# Side-chain swaps in a minibinder against a HIT domain-containing protein

The target was a HIT domain-containing protein from Phycisphaerae.

Target sequence: MLNEHVVHMDDLAIARQERVFAEVARVARVVRAASLRHRWGNDIQAPRINYECLGNVVQHVHWHVVPRHANDPTPKATVWGWTPEQLQGDATPQQRAGIAAILREMLKAST

Starting binder: FKNLDDLFLYAIKKNAPHLPFDDDDDKLYIFIMVPYPNKKGPSYEPVLVVIDDDDDELYVYAV

Modelled complex:
């Protein structure tokens, strides 16, 4: 049952809205820096970020921070058009843990 | 998985079942799709970040 939860960004107190946007931007900044430093997208420049806060499927406020690279499938369209195969990762558990560790450390160091 | 929100729900159930999802506006949930180079070209790897406004705790999960 989805009672007593935040469905929309505008349900939040103004100060909380401001903190949420700042945190989302901070995460995006870290993702851009990490992607470039570690060549995750094989690009020579930091990726553009697509920010999404949709709620059509999961109706609790949450954000997607999606780095976009020139080598993406359909680089000019949103990732919502991707097939299940394109959404399926194939990294090993160690590789996935490594991505998370890099992001965790950089987020802790970010202001 | 059919879409990004399907992956997001899976990530929550798998990695943060002890963190209440409903009725708590002190937690910020951010889902990230990180491209990772592989032999066949990049694959996208989900990461879930949870930021707790109450105690400045940061949780980062590989999905």
């Amino acid at each position: 049952m989805l009672n007593e939860h935040v469905v929309h960004m505008d349900d939040l107190a103004i100060a909380r809205q401001e903190r949420v946007f700042a945190e989302v931007a901070r995460v995006a900044r870290v993702v851009r820096a990490a992607s470039l430093r570690h060549r995750w997208g094989n690009d020579i420049q930091a990726p553009r970020i697509n920010y999404e806060c949709l709620g059509n499927v999961v109706q609790h406020v949450h954000w997607h921070v999606v780095p976009r690279h020139a080598n993406d499938p359909t680089p000019k369209a949103t990732v919502w058009g991707w097939t299940p195969e394109q959404l399926q990762g194939d990294a090993t558990p160690q590789q996935r843990a490594g991505i998370a560790a890099i992001l965790r450390e950089m987020l802790k160091a970010s202001t | 998985f059919k879409n990004l929100d399907d992956l997001f729900l899976y990530a929550i159930k798998k990695n943060a079942p002890h963190l209440p999802f409903d009725d708590d506006d002190d937690k910020l949930y951010i889902f990230i799709m990180v491209p990772y180079p592989n032999k066949k070209g990049p694959s996208y790897e989900p990461v879930l970040v949870v930021i707790d406004d109450d105690d400045d705790e940061l949780y980062v999960y590989a999905v």

Every structure and binding outcome described here was computed rather than measured.

## The binder's strands and adjoining loops

Round 1 tried Y36M+V47K. Binder Y36, in a loop, lay against target W40, Q95 and I99, while V47, on the second strand, touched target L103. The pair was predicted to diminish binding, so the starting design remained the incumbent. Neither new residue could be placed reliably, though a charge beside L103 may have been unfavorable.

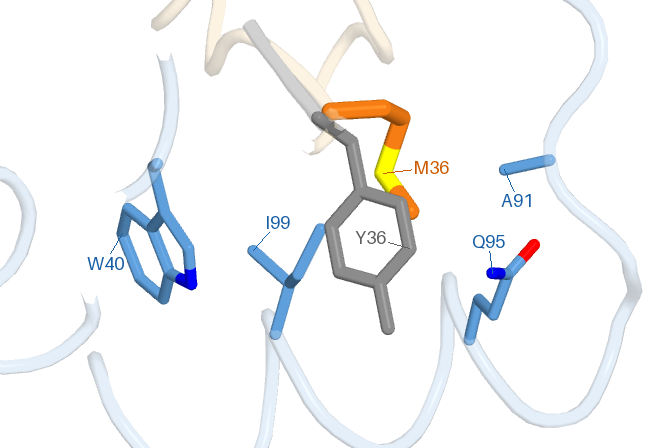
Y36M beside target W40, A91, Q95 and I99, with the old side chain gray, the new one orange and target residues blue. Only one of the repeated predictions is pictured each time, with dashes for its possible hydrogen bonds; the text counts only contacts that most of the models share.

Round 2 made the swap L58I on the third strand, where leucine met target L107 and K108. Predicted binding was essentially unchanged, and the incumbent stayed. Isoleucine kept the L107 contact, which perhaps sufficed.

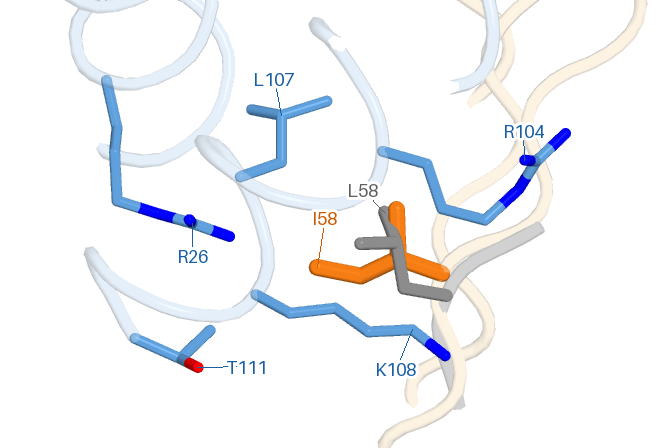
L58I near target R104, L107 and K108.

In round 3, P35R replaced a first-strand proline that rested on target W40, G41, P67 and H69. This swap was predicted to boost binding and was carried forward. Arginine still touched G41 and H69, but added a hydrogen bond to target N71 and a salt bridge to D72. Those polar partners probably rewarded its reach and charge. Removing proline may also have eased strand pairing, since binder M33 gained a backbone hydrogen bond with target V65.

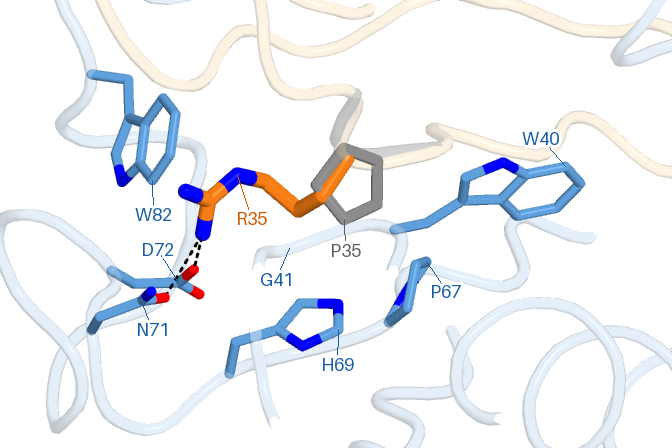
P35R among target G41, H69, N71 and D72.

Round 4 altered two loops with N38S+D53L. Binder N38 hydrogen-bonded to target D90, and D53 formed salt bridges with target R16 and R19. Together the swaps were expected to help, and both entered the incumbent. Serine kept the D90 bond, while leucine lay against both arginines, whose long stems offer nonpolar surface. Binder D54 and D56 took over the salt bridges, so the loop may have added packing without sacrificing charge pairing.

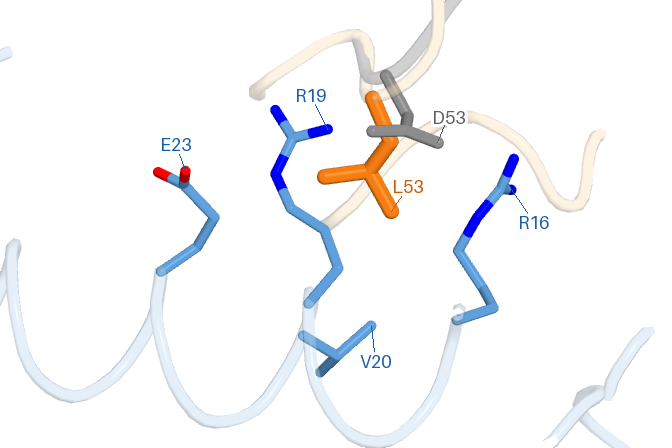
D53L beside target R16 and R19.

Round 5 tested M33T+A62E. On the first strand, M33 paired with the backbone of target V65 and touched V66 and L87; on the third, A62 touched target R96. The combination was expected to hurt and was dropped. Threonine kept only the backbone bond. Glutamate contacted target R96 and A97, but binder E45 lost its salt bridge to R96. Either loss could have contributed.

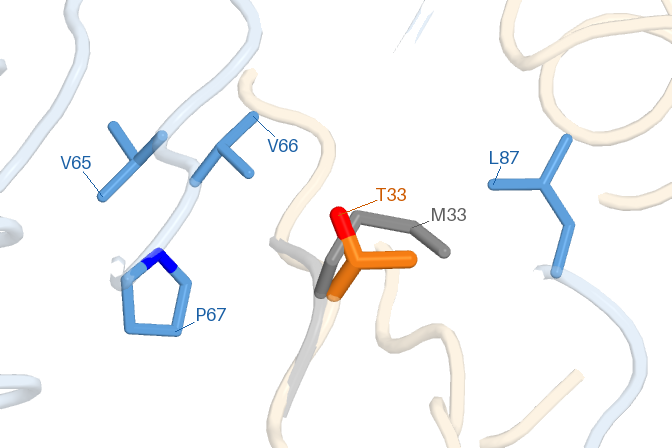
M33T near target V65, V66 and L87.

## The first strand and its neighbors

Round 6 combined I32H+R35M. Binder I32 sat against target V27 and V31, and R35 engaged target G41, H69, N71 and D72. Binding was predicted to diminish sharply, and neither swap was kept. Histidine put a polar ring among target V31, V65 and L103, while methionine gave up the bonds to N71 and D72. Both changes plausibly mismatched their surroundings.

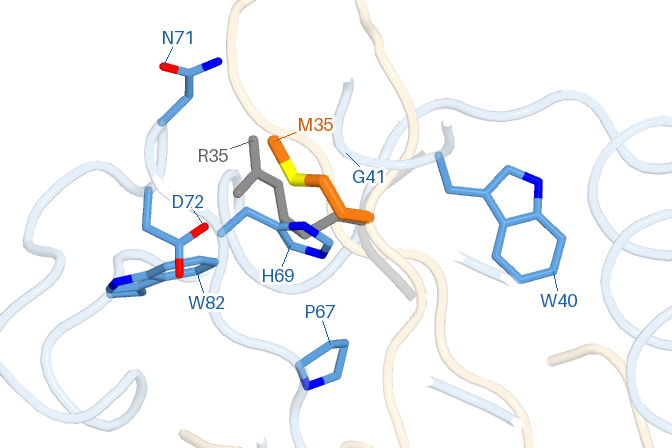
R35M near target W40, G41, H69, N71 and D72.

Round 7 introduced I30F+V49P. Binder I30 touched target V24, V27 and V65, while V49, on the second strand, touched target L107. These swaps were expected to hurt badly and were discarded. Phenylalanine additionally reached target E23 and W63, but proline scarcely met L107. The ring may have crowded its site, or proline, lacking a backbone NH, may have disturbed the binder's sheet.

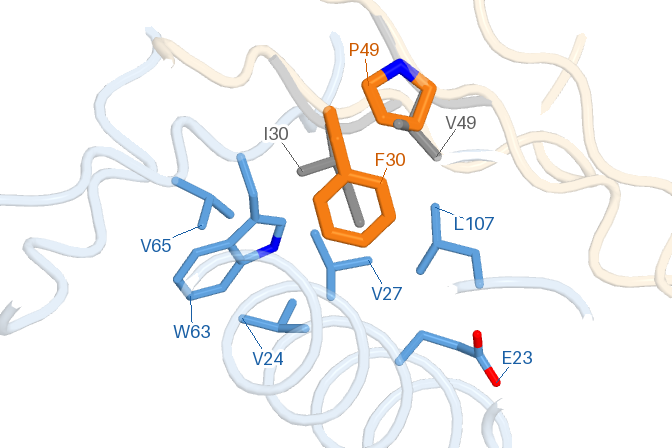
I30F+V49P with target V24, V27, W63, V65 and L107.

In round 8 came F31L+I32V. Binder F31 lay on target H64 and made backbone hydrogen bonds with W63 and V65; I32 touched target V27 and V31. The pair was predicted to boost binding and became part of the incumbent. Leucine preserved the interactions of F31, valine only grazed its neighbors, and binder I30 gained contact with target W63. Smaller side chains perhaps let the strand settle better, although their separate contributions were unknown.

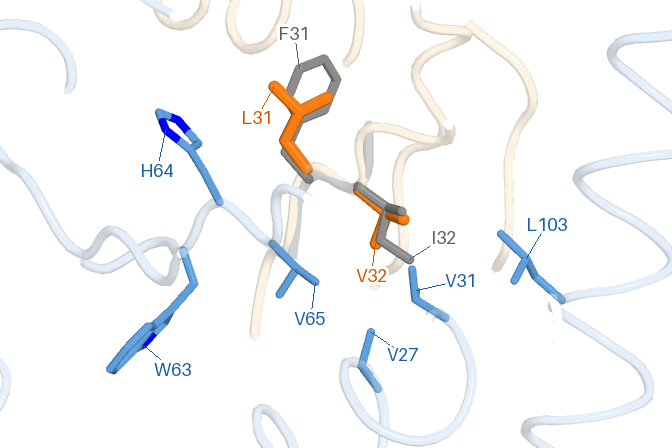
F31L+I32V beside target V27, V31, W63, H64 and V65.

## The flanking strands and loops

Round 9 examined L58F+A62P on the third strand, where L58 now touched target R104 and L107, and A62 touched target R96. No appreciable change in binding was predicted, so the incumbent stood. Phenylalanine added target K108, and proline added A97 and A100. As in round 2, position 58 seemed tolerant of different hydrophobic shapes.

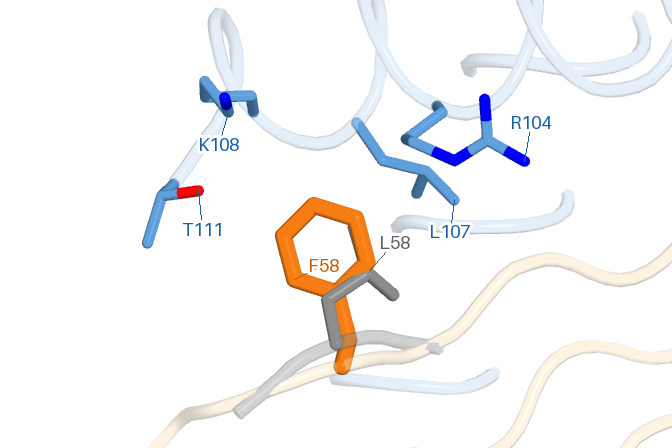
L58F beside target R104, L107 and K108.

Round 10 applied Y29P+S38D. Binder Y29 lay against target H60 and paired with the W63 backbone, while S38 hydrogen-bonded to target D90. The pair was expected neither to help nor to hurt and was left out. Proline retained the backbone bond and shifted its contact to target H62; aspartate found no stable partner. The tyrosine ring and the D90 bond therefore appeared dispensable.

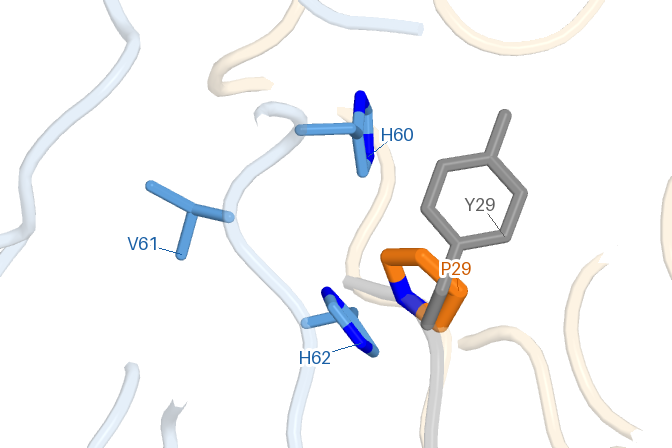
Y29P near target H60, V61 and H62.

Round 11 paired N3L+D56A. Binder N3, just before the helix, touched target W80, and D56, on the third strand, formed a salt bridge with target R19. Predicted binding held level, and the swaps were not adopted. Leucine made no lasting contact, and alanine only brushed R19. Neither original interaction seemed essential, though new hydrogen bonds from binder D5 to target V57 and H62 may have compensated.

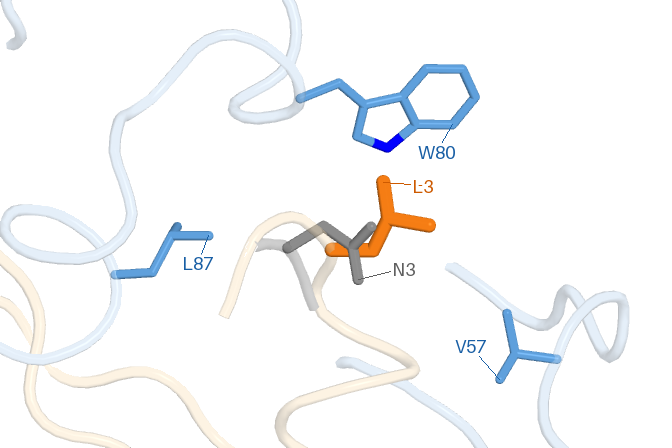
N3L near target V57, W80 and L87.

Round 12 restored two starting residues with L31F+R35P. Binder L31 touched target H64 and paired with W63 and V65, while R35 contacted target G41, H69 and D72. The reversal was predicted to diminish binding greatly and was rejected. Phenylalanine made the same contacts as leucine. Proline regained target W40 and P67 but lost the D72 salt bridge, a likely cost given round 3, though the bulkier residue at 31 may have shared responsibility.

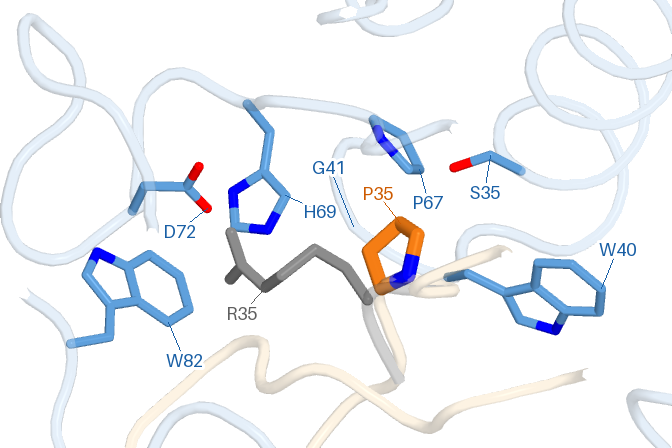
R35P among target W40, G41, P67, H69 and D72.

## The helix and the surrounding interface

Round 13 tried L7R+L53E. Helix residue L7 grazed target L87, and loop residue L53 lay against target R16 and R19. This combination was expected to hurt, leaving the incumbent in place. The new arginine only skimmed target L87 and Q88. Glutamate formed salt bridges with R16 and R19, but binder D54 and D56 lost theirs. As with the original aspartate, an acid at 53 may simply have competed with its neighbors.

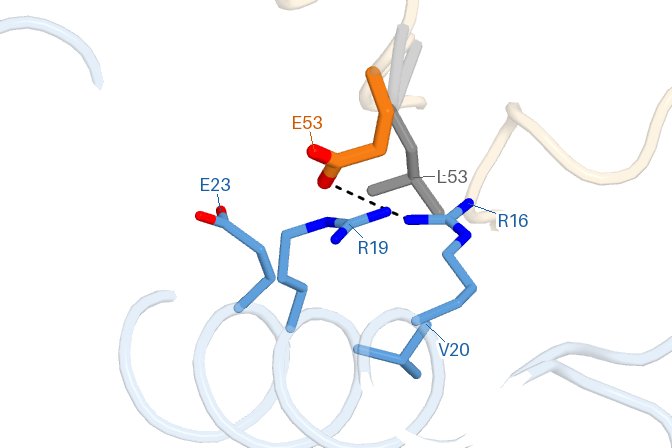
L53E beside target R16 and R19.

Round 14 lengthened a helix side chain with D5E; the aspartate had touched target V57 and W80. Binding was predicted to stay much the same, and D5 was retained. Glutamate hydrogen-bonded to target H62, H64 and the backbones of V57 and V58. These extra contacts did not explain the flat outcome.

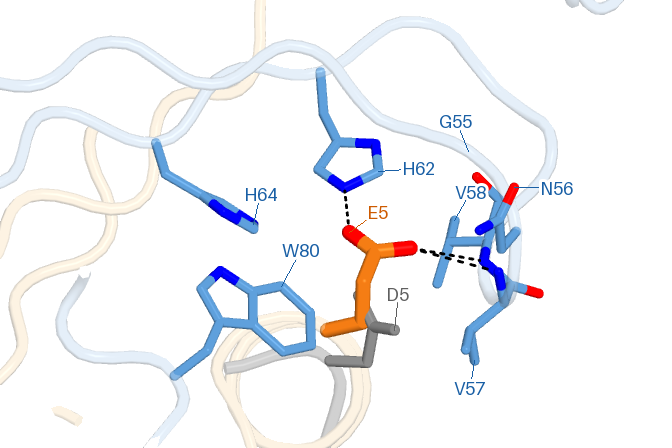
D5E among target V57, V58, H62, H64 and W80.

Round 15 made the loop swaps Y36D+S43K. Binder Y36 rested on target W40, A91, Q95 and I99, and S43 touched target Q86. The expected effect on binding was negligible, so neither was kept. Aspartate lost the ring's packing and sat near the like charge of target D90, but gained a backbone bond with G41. Lysine formed a salt bridge with D90, so gains and losses may have cancelled.

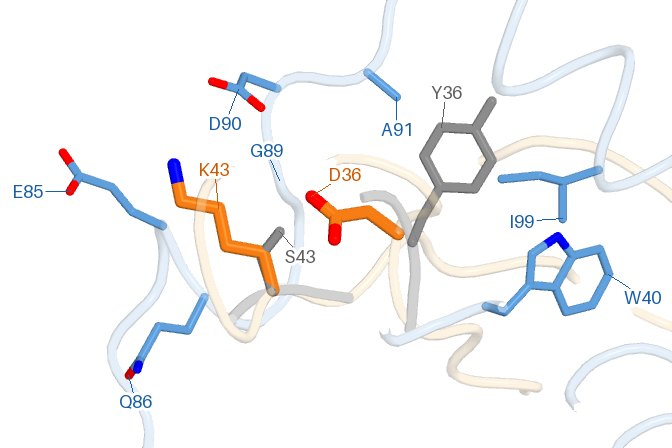
Y36D+S43K near target W40, Q86, G89, D90 and I99.

Round 16 placed L4P at the start of the helix, where leucine touched target H64 and W80. The swap was predicted to diminish binding and was set aside. Proline kept both contacts and added target L54, yet binder N3 and D5 lost touch with W80. Its rigid ring may have shifted the helix, at a cost that new hydrogen bonds from D5 did not offset.

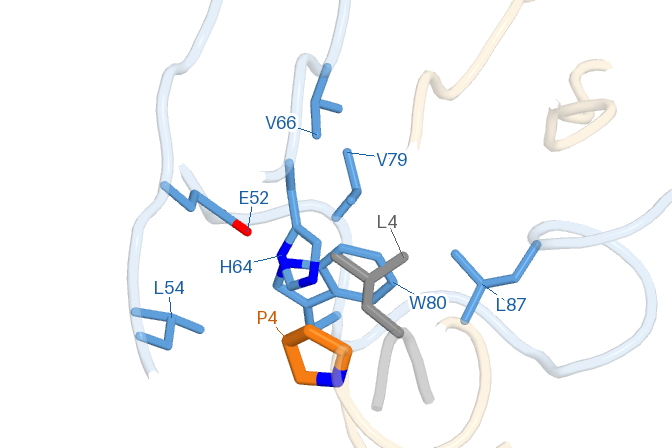
L4P near target L54, H64 and W80.

Round 17 tested L31Y+P42K. Binder L31 lay on target H64 within the strand pairing, and loop residue P42 touched target P73. The swaps were expected to hurt severely and were not retained. Both new residues kept those contacts, but binder D5, M33 and S43 lost target W80, L87 and Q86, respectively. An aromatic ring at 31 may have displaced its neighbors, consistent with rounds 8 and 12, although a loosened loop was also possible.

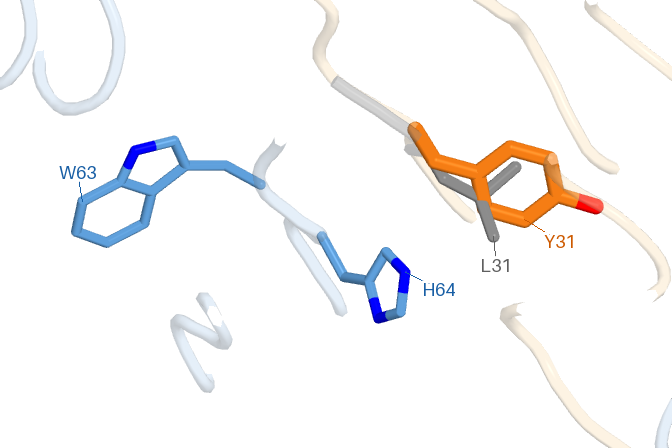
L31Y beside target W63 and H64.

Round 18 brought L4M+Y61F. Binder L4 touched target H64 and W80, while third-strand Y61 barely reached target A100. Predicted binding hardly moved, and the incumbent remained. Methionine kept leucine's partners and added target V79, and phenylalanine stayed marginal. Unlike proline, a flexible hydrophobic residue apparently suited position 4.

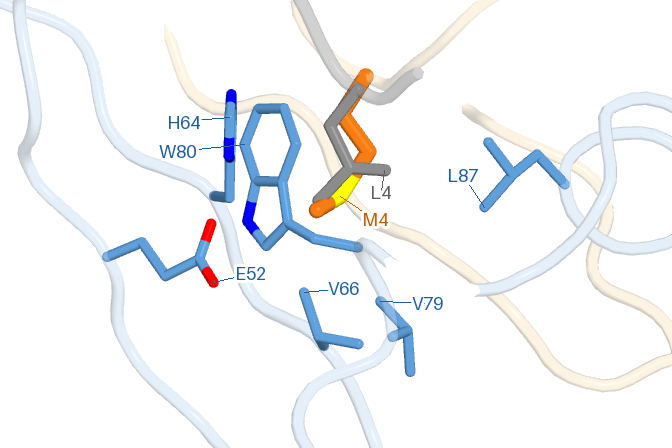
L4M near target H64, V79 and W80.

Round 19 tried M33A+R35K. Binder M33 touched target V66 and L87 and paired with V65, while R35 lay against target G41 and H69 and formed the D72 salt bridge. The pair was predicted to diminish binding steeply and was dropped. Lysine preserved the salt bridge and hydrogen-bonded to target N71, but alanine kept only the backbone bond. Lost packing at 33, also seen in round 5, was a likely cause, though lysine was never tested alone.

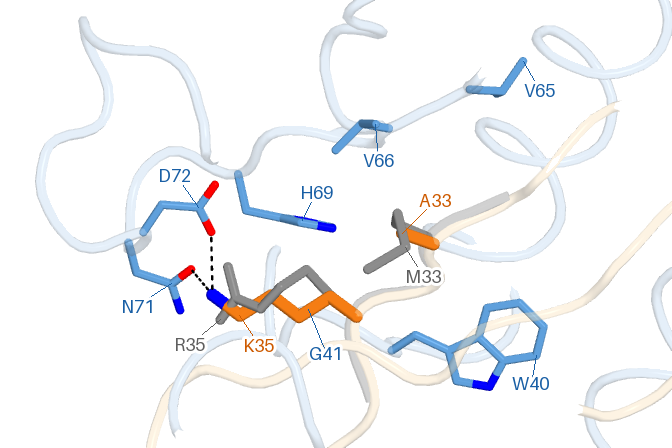
M33A+R35K with target V65, V66, H69, N71 and D72.

## The whole interface

The best design was the incumbent from round 8, carrying F31L+I32V+P35R+N38S+D53L. It was predicted to boost binding greatly over the start, with a confidently modelled interface.

Final binder: FKNLDDLFLYAIKKNAPHLPFDDDDDKLYILVMVRYPSKKGPSYEPVLVVIDLDDDELYVYAV

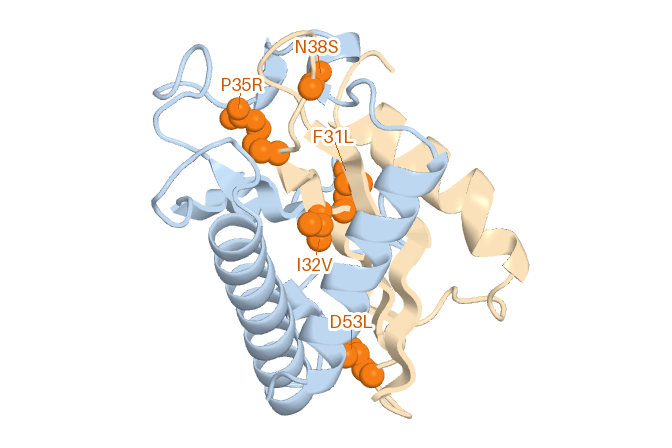
The final complex, with the target pale blue, the binder pale orange and side chains that differ from the start as orange spheres.

The predictions favored a binder strand paired with target W63 and V65 through positions 29, 31 and 33. Along it, they preferred aliphatic residues at 30 to 32, methionine at 33 against target V66 and L87, and arginine at 35 reaching target D72. Of the adopted swaps, only P35R was tested alone.

On the second strand, binder Y44 lay against target V66, P67, V79, W82 and L87, and E45 paired with target R96; neither was varied. Valines at 47 and 49 covered target L103 and L107. The favored designs also had leucine at 53 against target R16 and R19, with acids nearby, and leucine or methionine at 4 against target W80.

The predictions argued against proline at 4 and, less certainly because the swaps came in pairs, against aromatic residues at 30 to 32, short side chains at 33, lysine at 47, proline at 49 and an acid at 53. Extra contacts alone did not reliably improve predicted binding.